Designing an Antibody Fv Against a Putative Regulator Protein

How can an antibody cover exposed nonpolar side chains while satisfying the polar groups beside them? The site on this target, a putative regulator protein, poses that problem: a helix displays valine and phenylalanine among glutamates, then runs into a loop bearing glycine and aspartate. The structures and outcomes described here are computed predictions, untested by experiment.

Target sequence: MYQSELLDAYKKAKNYVQDKQIAHDLNVNASRISEMRKGRRYISDSEAVFLAENSGIDPEIALLGCHADRNENPHIKGMWENIAKKV

Starting Fv: VH: EVQLVESGGGVVQPGGSLRLSCVASGFTFSIPNMNWVRQAPGKGLEWVAFVRYSGRRKYYAESVRGRFTISRDDSKNTVFLQMDSLRPEDTAIYYCAKTVVRLSNTNLIYSLLHWGQGTLVTVSS VL: QSALTQPASVSGSPGQSITISCTGTTSDIGDYDSISWYQQHPGKAPKAIIFDVSKRPSGISNRFSGSKFGNTASLTISGLQAEDEADYYCAAHLSSRITLFGGGTKVTVL

Predicted structure:
């Protein structure tokens, strides 16, 4: 899941130890971060931009990666992932 | 705490060049988006230039496009403003400022919460 | 970019309230909440006193309040004090990369 990679990058950039610290910054429950990592809940576009801009990641790359995670068709998901590699 | 210190201002003749520096501390510089804002004597604030943390995206006010170049050196936590073909109307105090992004409900909110002290550029014969 | 319009000056007596307006377009003010106010005393750098239309940075007195209606943002200073005499600028932060400033308002405490 790209979403889990984005959350890991943010955690590292903030020098955080626990996912609940990310939850605080996003103003969500800690369980929502767990759901994002498991793919049960998607990171919104605004959340993706916020996380990327605080993690040294181009927000366009984060938007494409999170969009790919939303696609359940493996072929379509792969097309979005290939686009993300080209930016 | 976040600190921004500008330097490199001085007196230069029209058509001359000057390079300003802004040294940042109190945060990981490779993350913040940085700006230059200027203020002519007795006048208001004017946004001048922006550079993204990656250095890849740069934006300029129309009044300086083609004459000024913003850049950054992340190894030195420094943002630069190269000013070429200077004109008397470029006379101003130049501030660097950090863009802060916040998430409010579902909206992204941008602001310039951290400013340096400024450095004076005078363009006159 | 469009200039944001502020009155050139506003005055008030100590203890009173004053309001400074900042008018722009729908695209600069009306549709966005990235609106800030900056206080600047002579010879000093600007200091943020309001962001996100109405929020105060830490250490800013609750005498400063902000609001927005339509295409006009407003800064209100209640309980006016001598140290409030300064220049005040509104700003609209258009995305992460472009900032528009108002022309500034000189506040005089009578």
């Amino acid at each position: 899941m790209y979403q889990s990679e984005l959350l890991d990058a943010y955690k590292k950039a903030k020098n955080y130890v626990q996912d609940k610290q990310i939850a605080h910054d996003l103003n969500v429950n800690a369980s929502r971060i767990s759901e994002m990592r498991k793919g049960r809940r998607y990171i919104s576009d605004s959340e993706a931009v916020f996380l990327a801009e605080n993690s040294g990641i181009d927000p366009e790359i984060a938007l494409l990666g999170c969009h790919a995670d939303r696609n359940e068709n493996p072929h379509i998901k792969g097309m979005w992932e290939n686009i993300a590699k080209k930016v | 705490e976040v600190q921004l210190v500008e330097s490199g201002g001085g007196v230069v003749q029209p058509g001359g060049s000057l390079r300003l520096s802004c040294v940042a501390s109190g945060f990981t510089f490779s993350i913040p988006n940085m700006n230059w804002v200027r203020q002519a004597p007795g006048k208001g604030l004017e946004w001048v230039a922006f550079v993204r943390y990656s250095g890849r995206r740069k934006y300029y006010a129309e009044s300086v496009r083609g004459r000024f170049t913003i850049s950054r050196d992340d190894s030195k936590n420094t943002v630069f403003l190269q000013m070429d073909s200077l004109r008397p109307e470029d006379t101003a105090i130049y501030y660097c400022a950090k863009t802060v992004v916040r998430l409010s409900n579902t909206n992204l909110i941008y602001s310039l919460l951290h400013w340096g002290q400024g450095t004076l550029v005078t363009v006159s014969s | 970019q469009s200039a944001l319009t502020q009155p050139a000056s506003v005055s008030g007596s100590p203890g009173q309230s004053i309001t400074i307006s900042c008018t722009g377009t729908t695209s600069d003010i009306g549709d966005y909440d990235s609106i800030s106010w900056y206080q600047q005393h002579p010879g000093k750098a600007p200091k943020a006193i309001i962001f996100d239309v109405s929020k105060r940075p830490s250490g800013i007195s609750n005498r400063f309040s902000g609001s927005k209606f339509g295409n006009t943002a407003s800064l209100t200073i209640s309980g006016l004090q001598a140290e409030d005499e300064a220049d005040y600028y509104c700003a609209a932060h258009l995305s992460s990369r472009i900032t528009l400033f108002g022309g500034g308002t000189k506040v005089t405490v009578l």

Binder residues are marked HC (heavy chain) or LC (light chain), and unmarked residues belong to the target. Numbering is sequential along each chain. The starting Fv is the current lead until a variant surpasses it.

1. Per the model, HC Tyr53→Phe, HC Leu103→Arg and HC Tyr110→Phe together probably impair recognition of the target. In the current lead, HC Tyr53 in CDR-H2 rests on Gly56, while in CDR-H3, HC Leu103 lies against Leu26, Ser46, Glu47 and Phe50, and HC Tyr110 grazes Val49 and Glu53. The variant cannot be placed reliably, so its contacts are unknown.

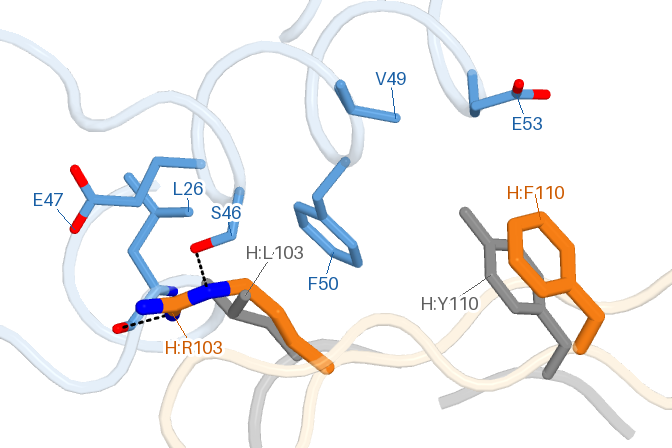
HC Leu103→Arg and HC Tyr110→Phe, with old side chains gray, new ones orange, and target residues including Leu26, Val49 and Phe50 blue. In every panel, a dashed line is a polar contact in that particular model; the text follows the consensus of the predictions, so the two can differ.

2. Carrying HC Ser54→Leu, HC Leu108→Ser and HC Tyr110→Phe, the binder is predicted to bind less well than the current lead. HC Ser54 only brushes Asp58, whereas HC Leu108 covers Ser46, Val49 and Phe50. Losing that nonpolar cover may contribute, but again no dependable complex emerges.

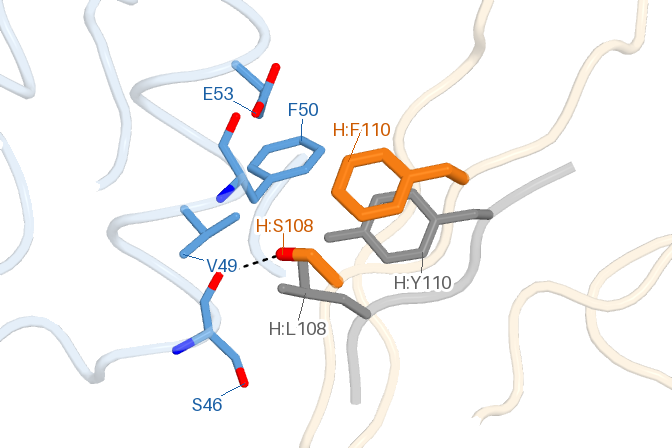
HC Leu108→Ser and HC Tyr110→Phe, with target Ser46, Val49, Phe50 and Glu53.

3. HC Tyr53→His sends predicted binding sharply up, and this variant becomes the current lead. Where tyrosine rests on Gly56, histidine also meets Ile57 and hydrogen-bonds to its backbone. The compact imidazole, able to donate or accept hydrogen bonds, seems well matched to this loop. Elsewhere, HC Asn33 gains a hydrogen bond to Glu53, HC Val101 settles against that same glutamate, and HC Arg56 forms a salt bridge with Asp58.

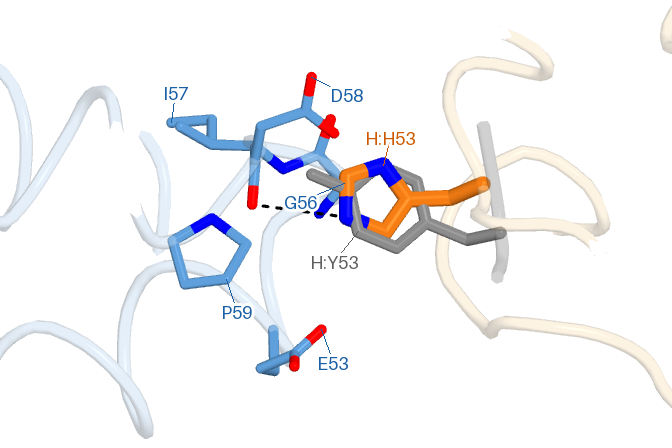
HC Tyr53→His, with target Gly56, Ile57 and Asp58.

4. With HC Asn107→His, modelled binding stays about where it was. Neither side chain at this CDR-H3 position holds a lasting contact with the target, and the replacement is not kept.

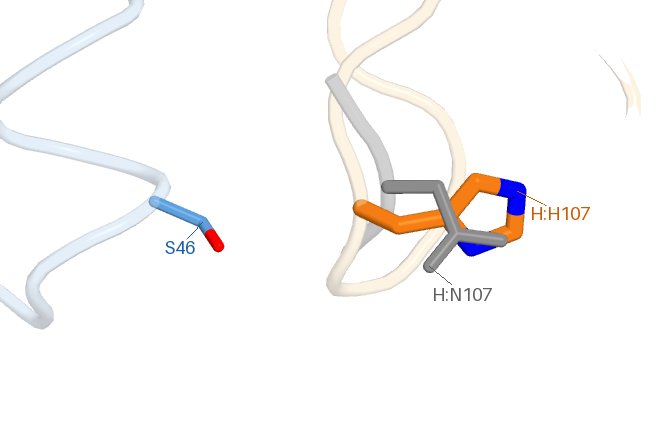
HC Asn107→His, with target Ser46.

5. The model suggests that HC Leu108→Pro probably weakens recognition. Proline still meets Ser46 and Val49 but no longer reaches Phe50, and HC Leu103 trades contact with Glu47 for Leu26. Shorter reach or a constrained loop backbone could explain the loss, and leucine stays.

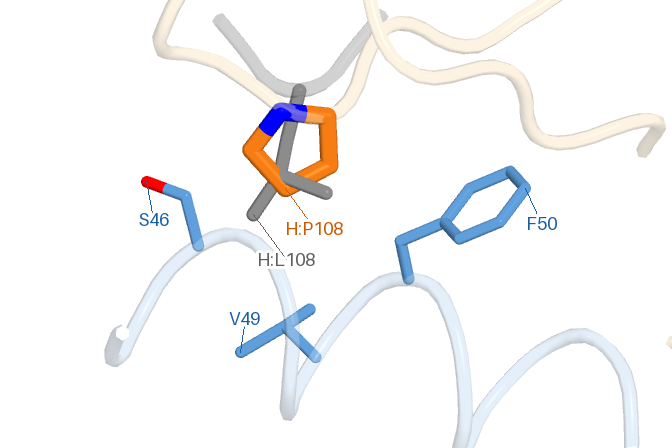
HC Leu108→Pro, with target Ser46, Val49 and Phe50.

6. Bearing HC Thr106→Asn and LC Ile35→Leu, the binder improves in predicted binding, and both replacements enter the current lead. The CDR-H3 asparagine preserves the backbone hydrogen bond to Ser46 and adds a hydrogen bond to Ser44, while HC Leu103 picks up Leu26. LC position 35, in CDR-L1, has no stable target contact before or after. The new amide is the likelier contributor, although it is never tested alone.

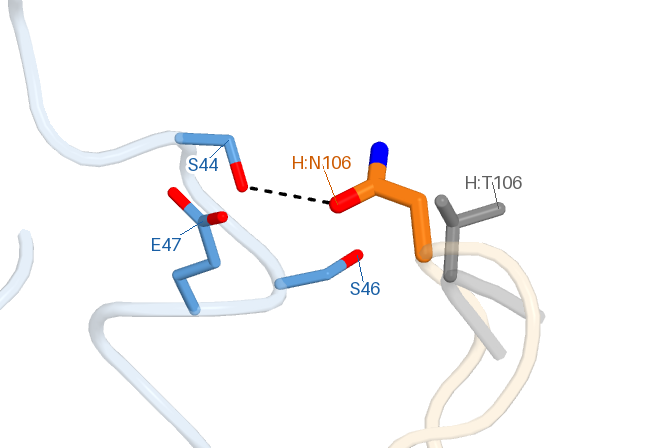
HC Thr106→Asn, with target Ser44, Ser46 and Glu47.

7. HC Ile31→Tyr, HC Asn33→Leu and HC Tyr110→Leu bring computed binding far below that of the current lead. In CDR-H1, the new tyrosine keeps Ala13 and Ser55 but exchanges Asn54 for Gly56, and HC Leu33 touches Glu53 without the former hydrogen bond. HC Leu110 loses a faint contact with Val49. Glu53 finds new partners in HC His53 and HC Arg52, which give up bonds to Gly56 and Asp58, respectively. Placing hydrocarbon against a carboxylate may be part of the cost.

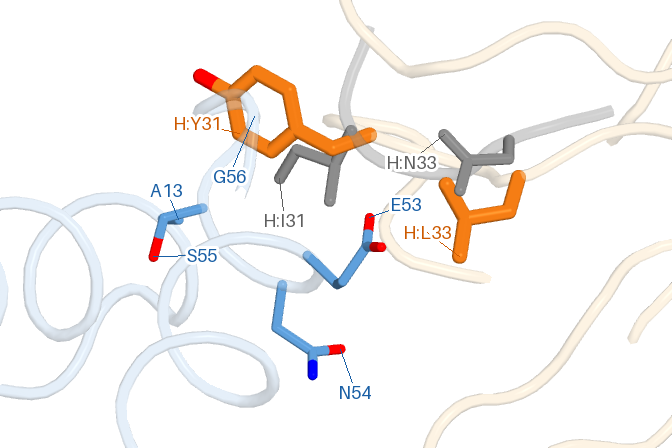
HC Ile31→Tyr and HC Asn33→Leu, with target Ala13, Glu53 and Asn54.

8. As for HC Ile31→Val, HC Ser111→Thr and LC Gly30→Glu, expected binding hardly moves, and the current lead stands. Isoleucine spans Ala13, Asn54 and Ser55, whereas valine retains only Asn54. The other two positions engage the target in neither form. HC Leu103 also slips from Leu26, and HC Leu108 from Ser46, without evident penalty.

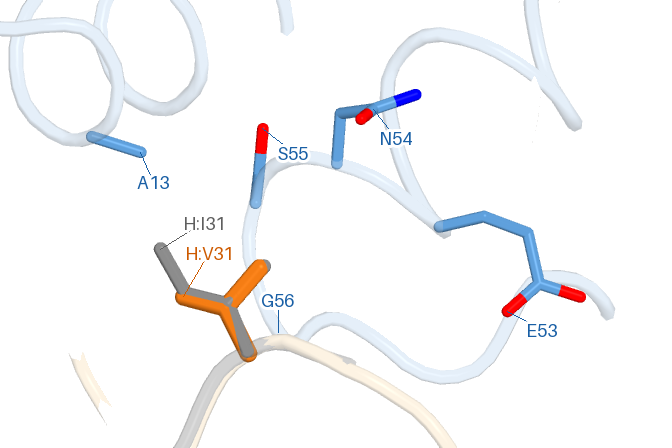
HC Ile31→Val, with target Ala13, Asn54 and Ser55.

9. According to the model, HC Ile31→Val, HC Asn107→His and LC Tyr32→Phe probably leave recognition intact. Valine here reaches Asn54 and Ser55 but misses Ala13, and the other positions lack persistent target contacts before and after. None is carried forward.

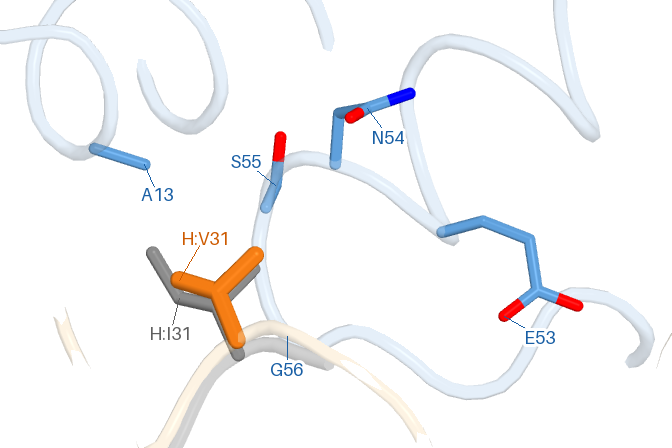
HC Ile31→Val, with target Ala13 and Glu53 through Gly56.

10. Carrying HC Ile31→Val alone, the binder is essentially unchanged in predicted binding. Valine again gives up Ala13, and HC Leu108 loses Ser46. The extra carbon of isoleucine apparently contributes little, though the current lead retains it.

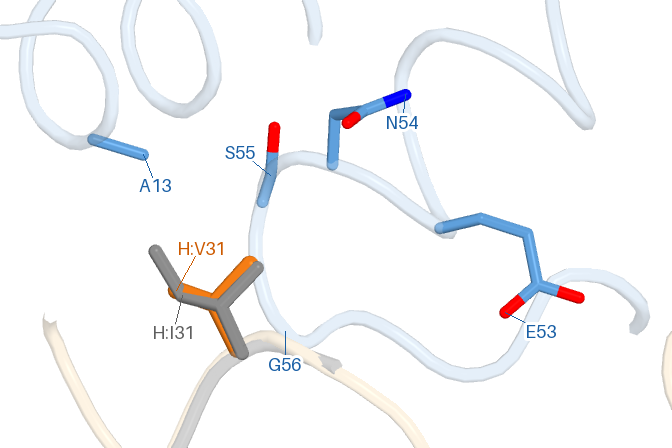
HC Ile31→Val, with target Ala13, Asn54, Ser55 and Gly56.

11. HC Leu103→Arg on its own takes modelled binding down, so leucine remains. Arginine still lies along Ser46, Glu47 and Phe50, adds a salt bridge with Glu47, and hydrogen-bonds to Ser46 and the Leu26 backbone. However, packing against Leu26 disappears, as do the hydrogen bonds from HC Asn106 to Ser44 and HC His53 to Gly56. The new polar contacts may not repay these losses and the cost of stripping water from a charged group.

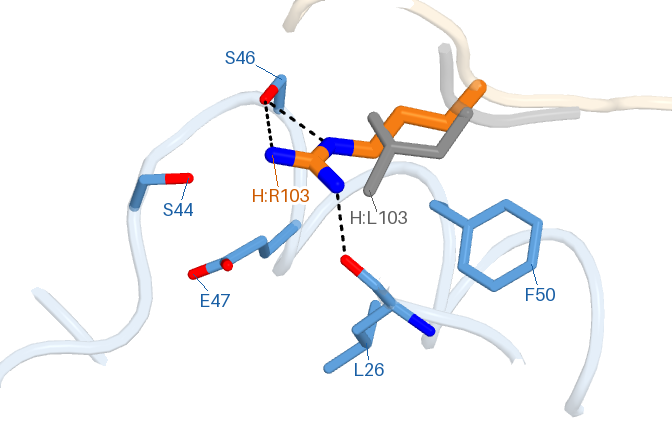
HC Leu103→Arg, with target Leu26, Ser46, Glu47 and Phe50.

12. With HC Leu103→Asn and HC Tyr110→Ile, predicted binding gets much worse. Of leucine's partners, asparagine keeps only Phe50, and isoleucine loses the light touch on Val49. HC Leu108 also leaves Ser46, and HC His53 loses its bond to Gly56. This fits a preference for nonpolar bulk at HC position 103, though either replacement may contribute.

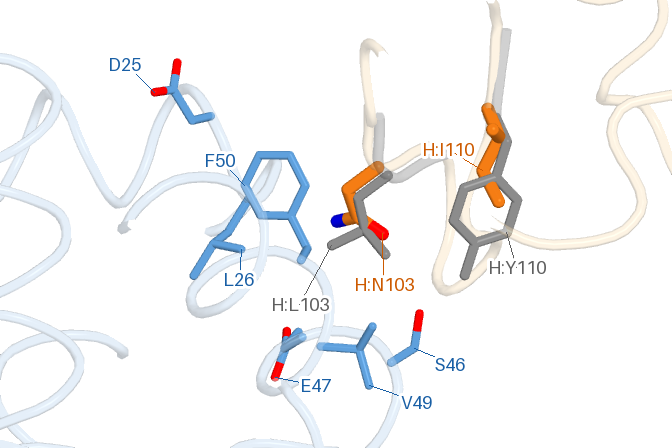
HC Leu103→Asn and HC Tyr110→Ile, with target Leu26, Val49 and Phe50.

13. Per the model, HC Ile31→Val with HC Asn107→His probably preserves recognition. Valine contacts just Asn54, and histidine, like the asparagine before it, finds no regular partner. Both replacements appear tolerated together as they are singly, and the current lead is unaltered.

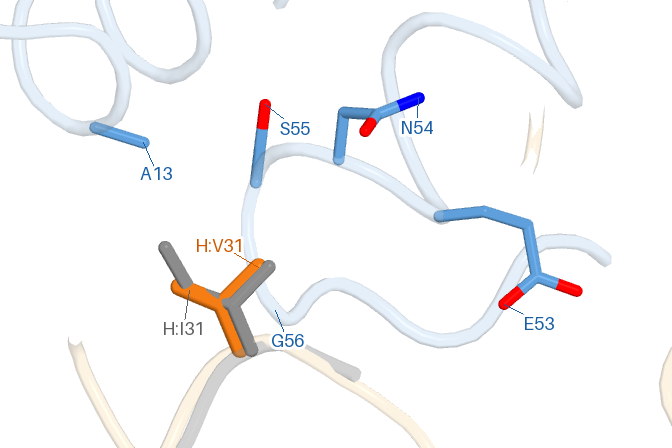
HC Ile31→Val, with target Ala13, Glu53 and Asn54.

14. Given HC Tyr110→Trp, the binder is impaired in computed binding, and tyrosine stays. Tyrosine skims Val49, whereas tryptophan makes no sustained contact, although HC Arg56 gains a hydrogen bond to the Val87 backbone. These small changes do not readily explain the decline.

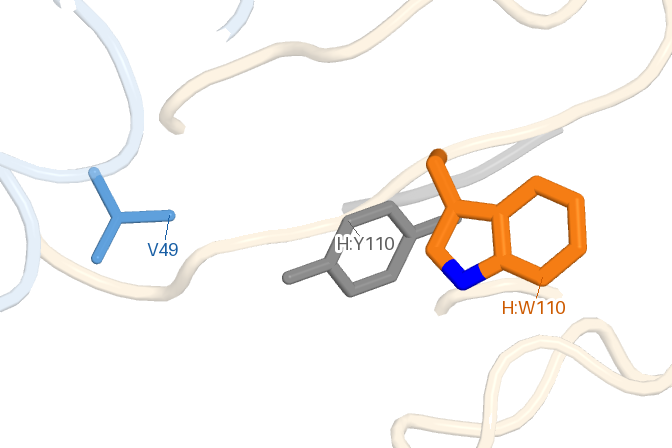
HC Tyr110→Trp, with target Val49.

15. HC Ile31→His, HC His53→Lys and HC Arg102→Ala drive predicted binding steeply down. In the current lead, HC His53 hydrogen-bonds to the backbone of Gly56, Ile57 and Asp58 and to the Asp58 side chain; lysine merely leans on Gly56. HC His31 keeps only Ser55, and HC position 102 grazes Phe50 either way. The lost hydrogen bonds are a plausible cause, though this round does not isolate them.

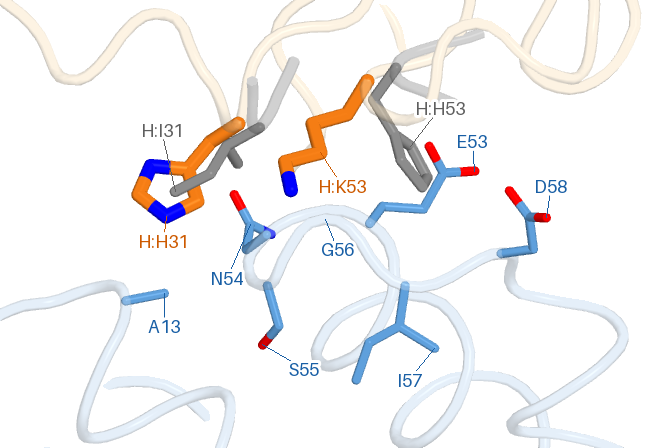
HC Ile31→His and HC His53→Lys, with target Ala13 and Ser55 through Asp58.

16. When it comes to HC His53→Asn, HC Arg57→Lys and HC Asn107→His, modelled binding gets worse. HC Asn53 touches Gly56 without histidine's hydrogen bonds, HC Lys57 drops arginine's salt bridge with Glu60, and HC position 107 remains unengaged. The bonds from HC Asn33 to Glu53 and HC Val101 to Asn54 also vanish, suggesting that the CDR-H2 changes loosen a wider polar network.

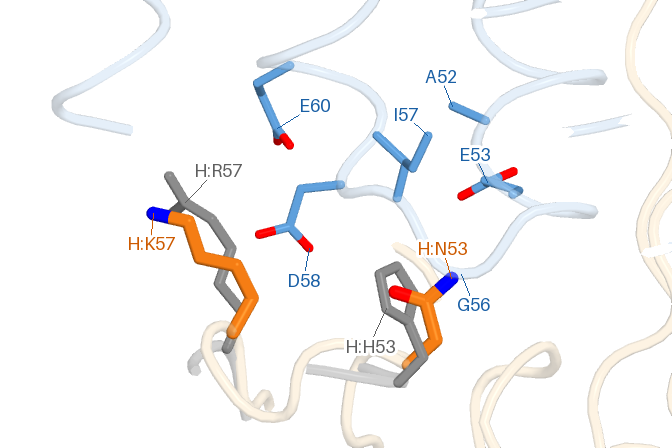
HC His53→Asn and HC Arg57→Lys, with target Gly56, Asp58 and Glu60.

17. In the model, HC Asn107→His, HC Leu113→Glu and LC Ser95→Arg probably enhance recognition, and all join the current lead. None of these CDR-H3 and CDR-L3 positions touches the target consistently, before or after. Meanwhile, HC His53 loses its bond to Gly56, HC Arg56 its salt bridge with Asp58, and HC Leu103 its contact with Leu26, so the contacts do not explain the gain. Since HC His107 is neutral alone in round 4, the charged replacements may act indirectly.

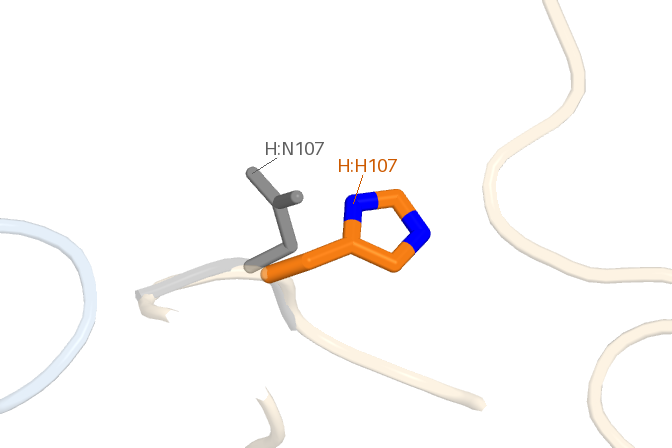
HC Asn107→His, with no target residue near enough to be drawn.

The round 17 design is the best overall and is predicted to bind far better than the starting Fv, with moderate confidence in its modelled interface. It carries HC Tyr53→His, HC Thr106→Asn, HC Asn107→His, HC Leu113→Glu, LC Ile35→Leu and LC Ser95→Arg.

Final Fv: VH: EVQLVESGGGVVQPGGSLRLSCVASGFTFSIPNMNWVRQAPGKGLEWVAFVRHSGRRKYYAESVRGRFTISRDDSKNTVFLQMDSLRPEDTAIYYCAKTVVRLSNNHLIYSLEHWGQGTLVTVSS VL: QSALTQPASVSGSPGQSITISCTGTTSDIGDYDSLSWYQQHPGKAPKAIIFDVSKRPSGISNRFSGSKFGNTASLTISGLQAEDEADYYCAAHLRSRITLFGGGTKVTVL

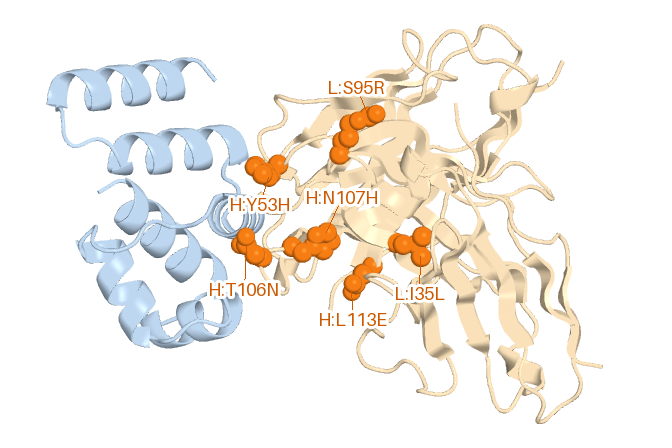
The final complex, with the target pale blue, the binder pale orange and side chains that differ from the start as orange spheres.

For this target, the predictions favor a heavy-chain interface with a polar part and a nonpolar part. The polar part centers on histidine at HC position 53, bonding to Ile57 and Asp58. Hydrogen-bonding side chains support it, HC Asn33 at Glu53 and HC Ser54 at Asp58, while the positive HC Arg52 pairs with Glu60. The nonpolar part places HC Leu103 and HC Leu108 over the helix around Phe50, flanked by HC Val101 at Glu53 and Asn54 and by the polar HC Asn106 at Ser44 and Ser46. HC position 31 accepts isoleucine or valine.

The predictions disfavor arginine at HC position 103, proline at HC position 108 and tryptophan at HC position 110. On the weaker evidence of combined replacements, they also discourage HC Asn103, HC Ser108, HC Leu33 and giving up HC His53.